The target is a bacterial DUF6933 domain-containing protein.

Target sequence: MLAIQCTKKLKDELKIEFEDKELYNVDPLYSWHSHLFKYGRMKCVVIMNTLTRYNFILVGLKSKDFKDYERIVLEAIRENLLLDGATDEMVEKYFDKINQIIYLPTSSRPVISQMNEVITTFTWWIEDSTVEEVNRKLNDHPMLTLPKIYSGISMMDELNNL

Starting minibinder: SKKHRFEKKILLQLAVQEGLLSEEEVKKTLDGKPLIVSQKDLDEVNSNIDIDEFLKVYKDYKKFKKAKNKDKKEFEKLSKKFKEFVDKYFK

Folding the sequences together gives this model.
């Protein structure tokens, strides 16, 4: 099971209903916080793993993309993990445990705070970089509140322990 | 190392006291509550890590990140300095 914990702005765009958190035992490694923001005229979503703070940004989403959001998010998680050095085997083991997606409200103010810092960093870097270049750097920037400092390292270590 | 973990916890607690982080943001790293830190502990940390430099570097980085003026070169300098500090003392 994978939980998408999304902010109200994203919930409204997706036109979905939240599940009751008390009905589910959510593993934080299989939980992702998501937030809709605008950059210029483009709708963007920052996506951050609740446990590891591993993150990336989807840019320029259209109404049709939000109707297909689950497929887009799952493919984006897979693609970003592979590009950041996960092996096919690590990714396969991660996705083998995902048999459904549920939507929940956000539950972690520290994760929300970190997502806002990632958005700010994105606005600084995107002026001279492509979206892909930015996404390759976001997980190699220090997060002092994270035990291993770097979200990229944190995520790869968790995948390697599956 | 165990020494680096303790030093990191003290630095995070000092950052909270300076208003750079909230207690909630550091709660998991501090095992749910603030450390009891003696003056001896602070002196030992300061012998290995310049506490004043840490607080200044982190403060400048966080303050500038919130700035409305988009001086890209200055942001890159502060980001690089922050990363270099972290890599020097926490790796």
């Amino acid at each position: 099971m994978l939980a998408i914990q999304c902010t109200k702005k994203l919930k409204d765009e997706l036109k979905i209903e939240f599940e009751d958190k008390e009905l589910y035992n959510v593993d934080p490694l299989y939980s992702w916080h998501s937030h809709l923001f605008k950059y210029g005229r483009m709708k963007c979503v920052v996506i951050m793993n609740t446990l590891t703070r591993y993150n990336f940004i989807l840019v320029g989403l259209k109404s049709k993309d939000f109707k297909d959001y689950e497929r887009i998010v799952l493919e984006a998680i897979r693609e970003n993990l592979l590009l950041d050095g996960a092996t096919d085997e690590m990714v396969e083991k991660y996705f083998d445990k995902i048999n459904q997606i549920i939507y929940l409200p956000t539950s972690s103010r520290p994760v929300i705070s970190q997502m806002n810092e990632v958005i700010t960093t994105f606005t600084w870097w995107i002026e001279d970089s492509t979206v892909e270049e930015v996404n390759r750097k976001l997980n190699d920037h220090p997060m002092l509140t994270l035990p291993k400092i770097y979200s990229g390292i944190s995520m790869m270590d968790e995948l390697n322990n599956l | 190392s165990k020494k680096h973990r303790f030093e990191k916890k003290i630095l995070l607690q000092l950052a909270v006291q300076e208003g750079l982080l909230s207690e909630e943001e550091v709660k998991k790293t501090l095992d749910g509550k603030p450390l009891i830190v003696s003056q001896k502990d602070l002196d030992e940390v300061n012998s290995n890590i310049d506490i004043d430099e840490f607080l200044k570097v982190y403060k400048d980085y966080k303050k500038f990140k919130k700035a409305k003026n988009k001086d890209k070169k200055e942001f890159e300098k502060l980001s690089k300095k922050f990363k270099e500090f972290v890599d020097k003392y926490f790796k």

All structures and binding effects here are computed rather than measured.

What does Lys8→Ile do in the binder's first helix? The lysine hydrogen-bonds to the target backbone at Leu144, Leu146 and Pro147. This variant is expected to be a much weaker binder, so the starting design remains the parent. No reliable complex emerges, probably because isoleucine's side chain cannot donate those hydrogen bonds.

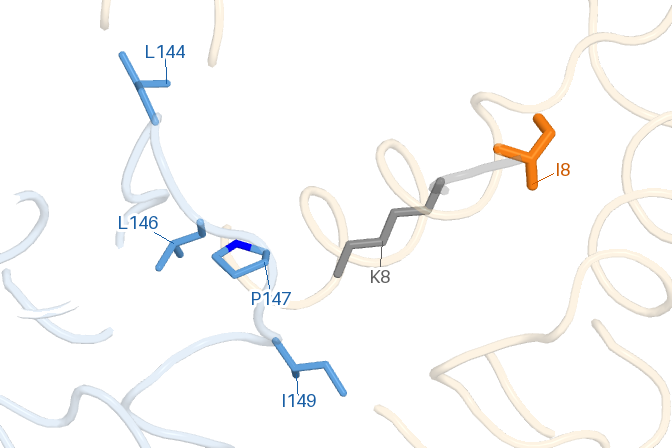
Lys8→Ile beside target Leu144, Leu146 and Pro147, with the old side chain gray, the new one orange and target residues blue. The close-ups each come from a single predicted structure, whose polar contacts are dashed; a bond that most other predictions lack is treated as absent in the text.

How about Leu12→Ala, Lys62→Glu, Asp71→His and Lys73→Glu together? Leu12 rests on target Leu144, Lys62 forms a salt bridge with target Glu117, Asp71 grazes target Trp124, and Lys73 has no lasting contact. Much weaker binding is expected, and the parent stays. The variant's placement is uncertain. Lost packing and repulsion from Glu117 are both plausible causes.

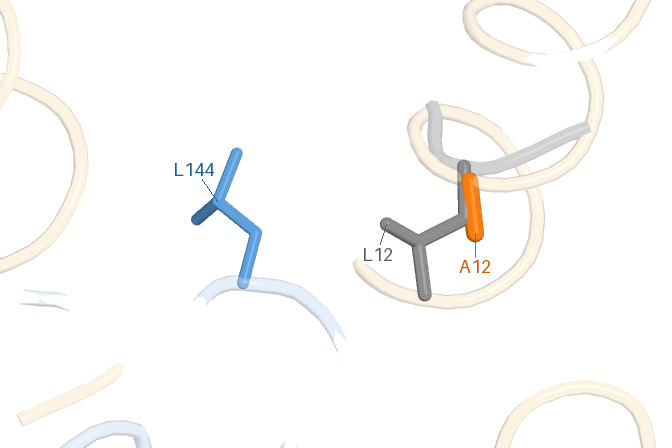
Leu12→Ala near target Leu144, overlaid on the parent's pose.

What happens with Lys65→Ile in the third helix? This lysine lies against target Glu117, Thr120 and Thr121, salt-bridging to Glu117 and hydrogen-bonding to its backbone and to Thr121. The variant is expected to be a stronger binder and becomes the parent. Isoleucine keeps only the Thr120 contact. Elsewhere, two hydrogen bonds disappear, while binder Phe75 gains packing against target Thr121 and binder Lys91 pairs with target Asp140. A compact nonpolar side chain may be cheaper to bury here than a charge.

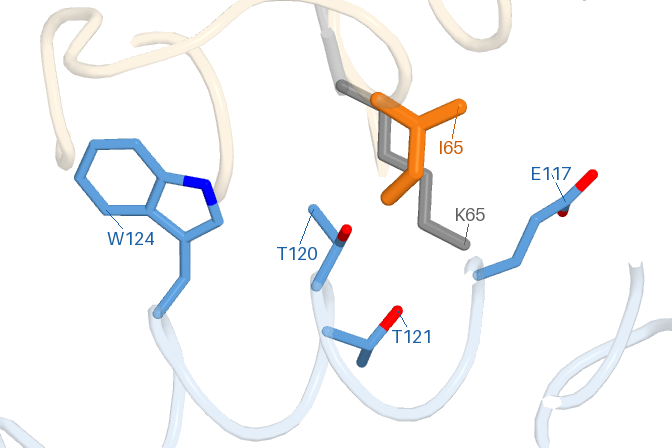
Lys65→Ile with target Glu117, Thr120, Thr121 and Trp124.

Where do Phe6→Lys, Leu20→Ala, Glu76→Asp and Phe85→Gln lead? Glu76 sits near the like-charged target Asp128, and the others have no consistent partner. The result is expected to be a stronger binder, so all four mutations carry forward. Asp76 remains near Asp128. Binder Leu12 now reaches target Thr145 and binder Lys72 bonds to the backbone of target Trp124, but other contacts are lost. These shifts don't clearly explain the gain.

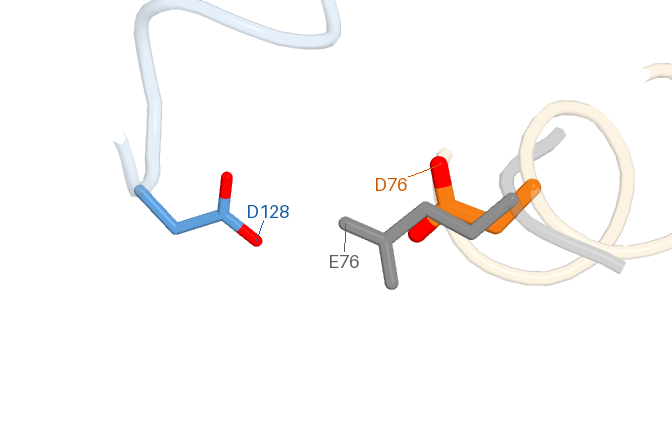
Glu76→Asp beside target Asp128.

What if Leu12→Tyr, Tyr58→Glu, Ile65→Ala and Lys83→Asn are combined? On the target, Leu12 touches Leu144 and Thr145, Tyr58 touches Leu144, and Ile65 meets Glu117 and Thr120. Lys83, in the fourth helix, lies against target Pro142 and holds target Asp140 through a salt bridge and a backbone hydrogen bond. Expected to be a far weaker binder, this variant is dropped. It has no dependable pose, perhaps because it gives up both nonpolar packing and a charge pair.

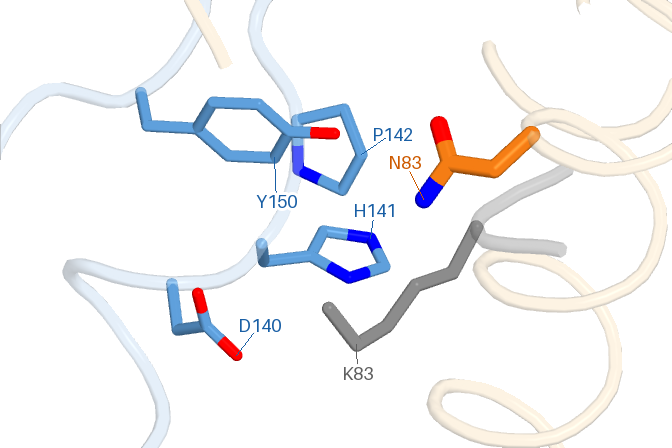
Lys83→Asn on the parent's pose, near target Asp140, Pro142 and Tyr150.

How do Leu21→Phe, Phe64→Leu, Phe82→Tyr and Lys83→Arg fare? Leu21 brushes target Thr145, Phe64 has no stable contact, Phe82 and Lys83 rest on target Pro142, and Lys83 also holds target Asp140. The prediction is a much weaker binder, leaving the parent in place. Phe21 sits against Thr145, Leu64 grazes target Trp124, Tyr82 keeps Pro142, and Arg83 adds target Tyr150 to the lysine's partners. However, binder Lys8 and Lys72 each lose a backbone hydrogen bond, although Lys8 gains another, and binder Lys91 loses its salt bridge. The local gains may come at the expense of the wider fit.

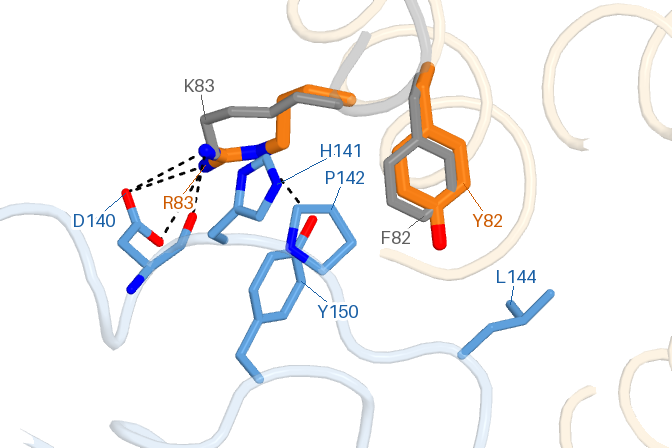
Lys83→Arg and Phe82→Tyr with target Asp140, Pro142 and Tyr150.

What comes of Glu18→Asn, Lys27→Gly, Leu35→Phe and Ser38→Lys? Glu18 is in the first helix, the rest are in loops, and none consistently touches the target. This variant is expected to be a stronger binder and takes over as parent. Gly27 just reaches target Pro110, and binder Lys8 regains a previously lost hydrogen bond to the backbone of target Leu144. The benefit may be indirect, through loop shape, and no single mutation can be credited.

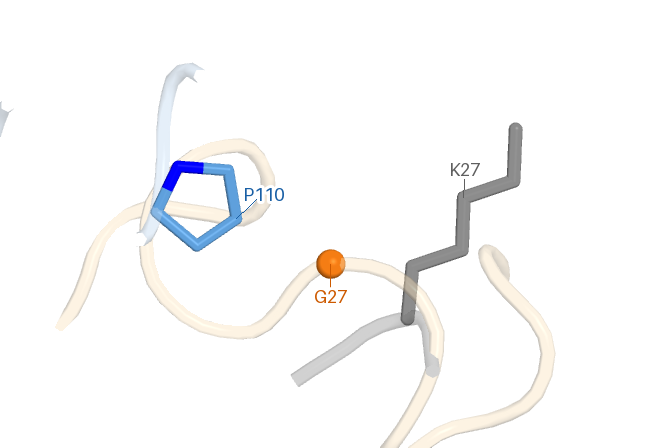
Lys27→Gly beside target Pro110.

And Leu12→Lys, Glu24→Thr, Lys72→Ala and Lys83→Asn? Leu12 covers target Leu144 and Thr145, while the other three form salt bridges with target Arg109, Asp128 and Asp140, respectively. Lys72 also lies along target Trp124 and Glu127. A far weaker binder is expected, and the mutations are discarded. No clear binding arrangement appears, plausibly because three charge pairs vanish while a charge enters a nonpolar contact.

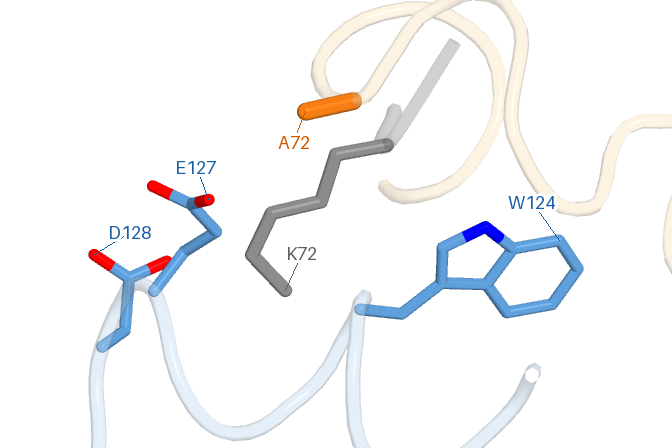
Lys72→Ala with target Trp124, Glu127 and Asp128.

What is the effect of Leu12→Trp, Glu24→Asp, Ile65→Asn and Lys83→Val? Their main target partners in the parent are Leu144, Arg109, Thr120 and Asp140, respectively. The parent stays, as the variant is expected to be a much weaker binder. Trp12 keeps the leucine's packing and adds a backbone hydrogen bond, and Asp24 keeps the salt bridge. But Asn65 hardly reaches the target, Val83 loses Asp140, and binder Lys8 loses its bonds to target Leu144 and Leu146. Those losses probably outweigh new contacts around target His141.

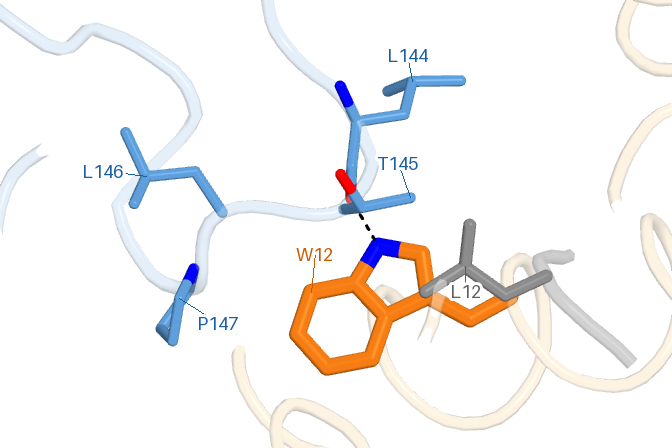
Leu12→Trp beside target Leu144, Thr145, Leu146 and Pro147.

How does the binder respond to Glu25→Leu, Tyr61→Asp, Lys83→Asn and Phe90→Leu? Glu25 hydrogen-bonds to target Ser113 and Tyr61 to target His141, while Lys83 pairs with target Asp140 and Phe90 leans on target Ile149. Binding is expected to be far weaker, so none is kept. The variant cannot be placed reliably, and the loss of several polar links may be why.

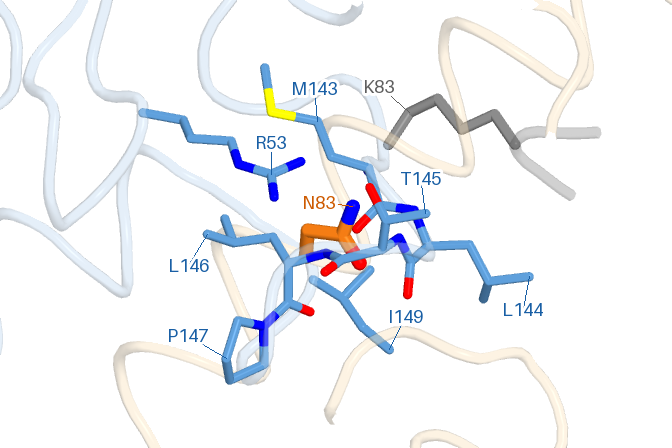
Lys83→Asn overlaid on the parent's pose, with target residues including Met143, Leu144 and Ile149.

What about Leu12→Ile alone? The leucine sits against target Leu144 and Thr145. This variant is expected to bind about as well as the parent, which is retained. Isoleucine keeps Leu144 but loses Thr145, suggesting that the Thr145 contact is dispensable here.

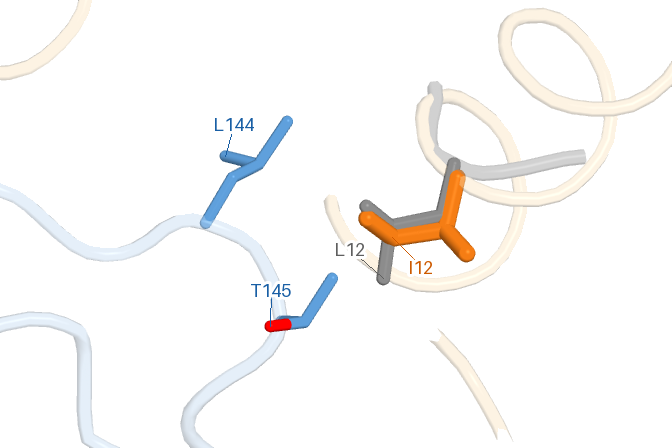
Leu12→Ile with target Leu144 and Thr145.

What does Tyr61→Glu change in the third helix? The tyrosine hydrogen-bonds to target His141. The variant is expected to be a much weaker binder and is set aside. Glutamate still bonds to His141, so the contacts alone don't explain the drop. Losing the ring, or adding negative charge near target Glu117, could be responsible.

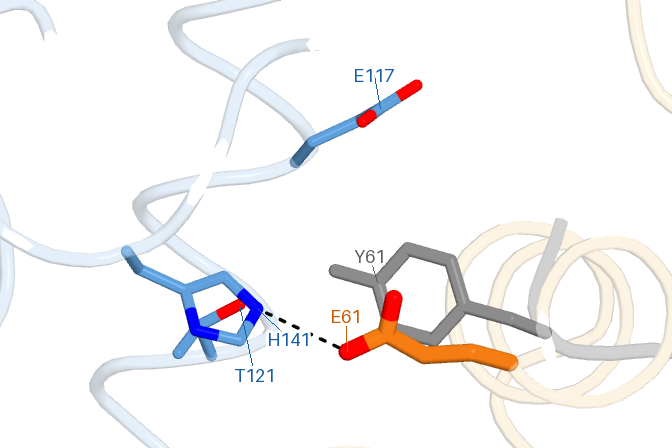
Tyr61→Glu near target Glu117, Thr121 and His141.

How do Lys8→Gly, Glu25→Tyr, Lys72→Glu and Phe90→Tyr play out? Lys8 grips the backbone of the target's Leu144 loop, Glu25 bonds to target Ser113, Lys72 pairs with target Asp128, and Phe90 touches target Ile149. The expectation is a far weaker binder, and the parent stands. There is no trustworthy pose. Likely contributors are the missing Lys8 hydrogen bonds and a reversed charge facing Asp128.

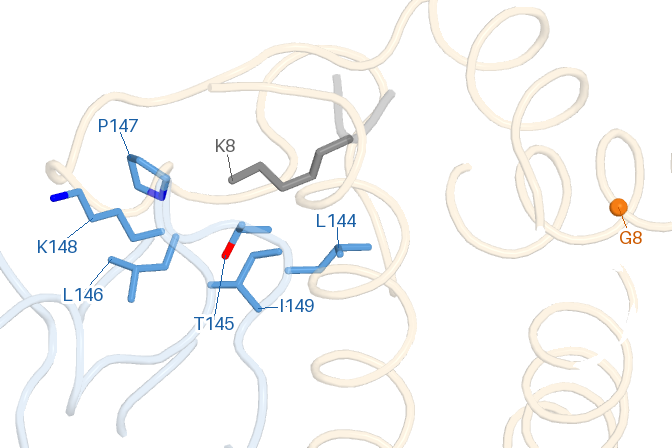
Lys8→Gly on the parent's pose, beside target Leu144 through Ile149.

What would Tyr61→Lys do? Again, the tyrosine's partner is target His141. Much weaker binding is expected, so the mutation is not adopted. Lysine keeps the hydrogen bond and adds a salt bridge to target Glu117, but binder Lys62 loses its own bridge to that residue, and binder Leu21 and Lys72 lose some packing. Since either charge fares poorly despite bonding to His141, tyrosine's neutral ring probably matters.

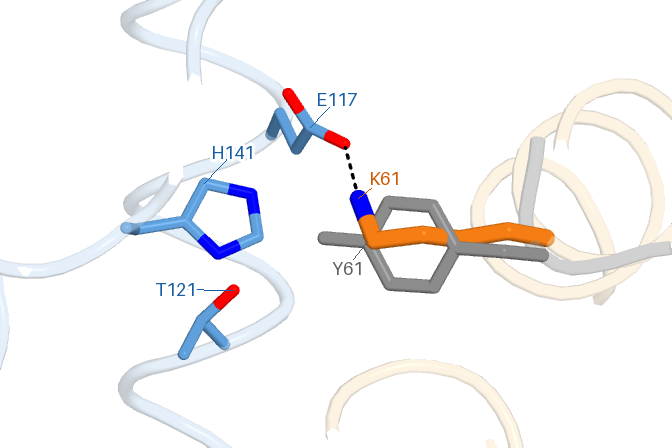
Tyr61→Lys near target Glu117, Thr121 and His141.

How does Glu25→Lys turn out? This loop glutamate hydrogen-bonds to target Ser113 while sitting near the negative target Glu117. The variant is expected to be a much weaker binder, and the parent is kept. Lysine only skims Ser113, which suggests that the hydrogen bond is worth more than relief from the repulsion.

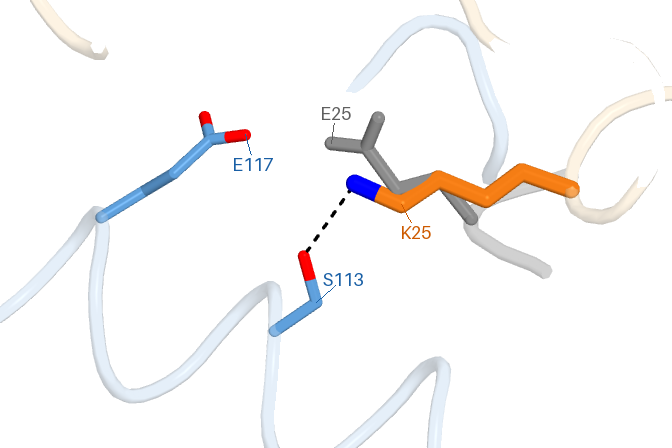
Glu25→Lys with target Ser113 and Glu117.

The best design carries Phe6→Lys, Glu18→Asn, Leu20→Ala, Lys27→Gly, Leu35→Phe, Ser38→Lys, Lys65→Ile, Glu76→Asp and Phe85→Gln. It is expected to be a much stronger binder than the start, with a confidently predicted interface.

Final sequence: SKKHRKEKKILLQLAVQNGALSEEEVGKTLDGKPFIVKQKDLDEVNSNIDIDEFLKVYKDYKKFIKAKNKDKKEFDKLSKKFKEQVDKYFK

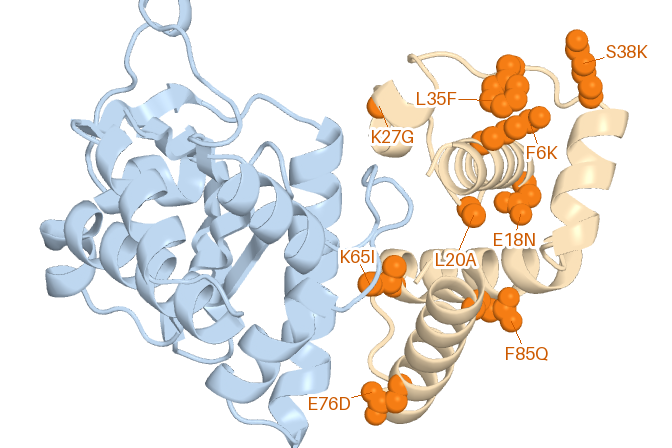
The final complex, with the target pale blue, the binder pale orange and side chains that differ from the start as orange spheres.

So what does this target want? The predictions favor a lysine at binder position 8 to bond to the target's loop backbone, a tyrosine at 61 beside target His141, and a glutamate at 25 for target Ser113. They prefer nonpolar isoleucine to lysine at 65, and accept either leucine or isoleucine at 12 against target Leu144. Single mutations support each of these choices.

Less directly, they favor keeping the salt bridges from binder Glu24, Lys62, Lys72 and Lys83 to target Arg109, Glu117, Asp128 and Asp140, along with aromatic packing by binder Tyr58, Phe82 and Phe90 on target Leu144, Pro142 and Ile149. These positions change only in groups, so their individual worth is uncertain. The clearest things to avoid, by these predictions, are removing the amine at binder position 8, placing a charge at 61 and reversing the charge at 25.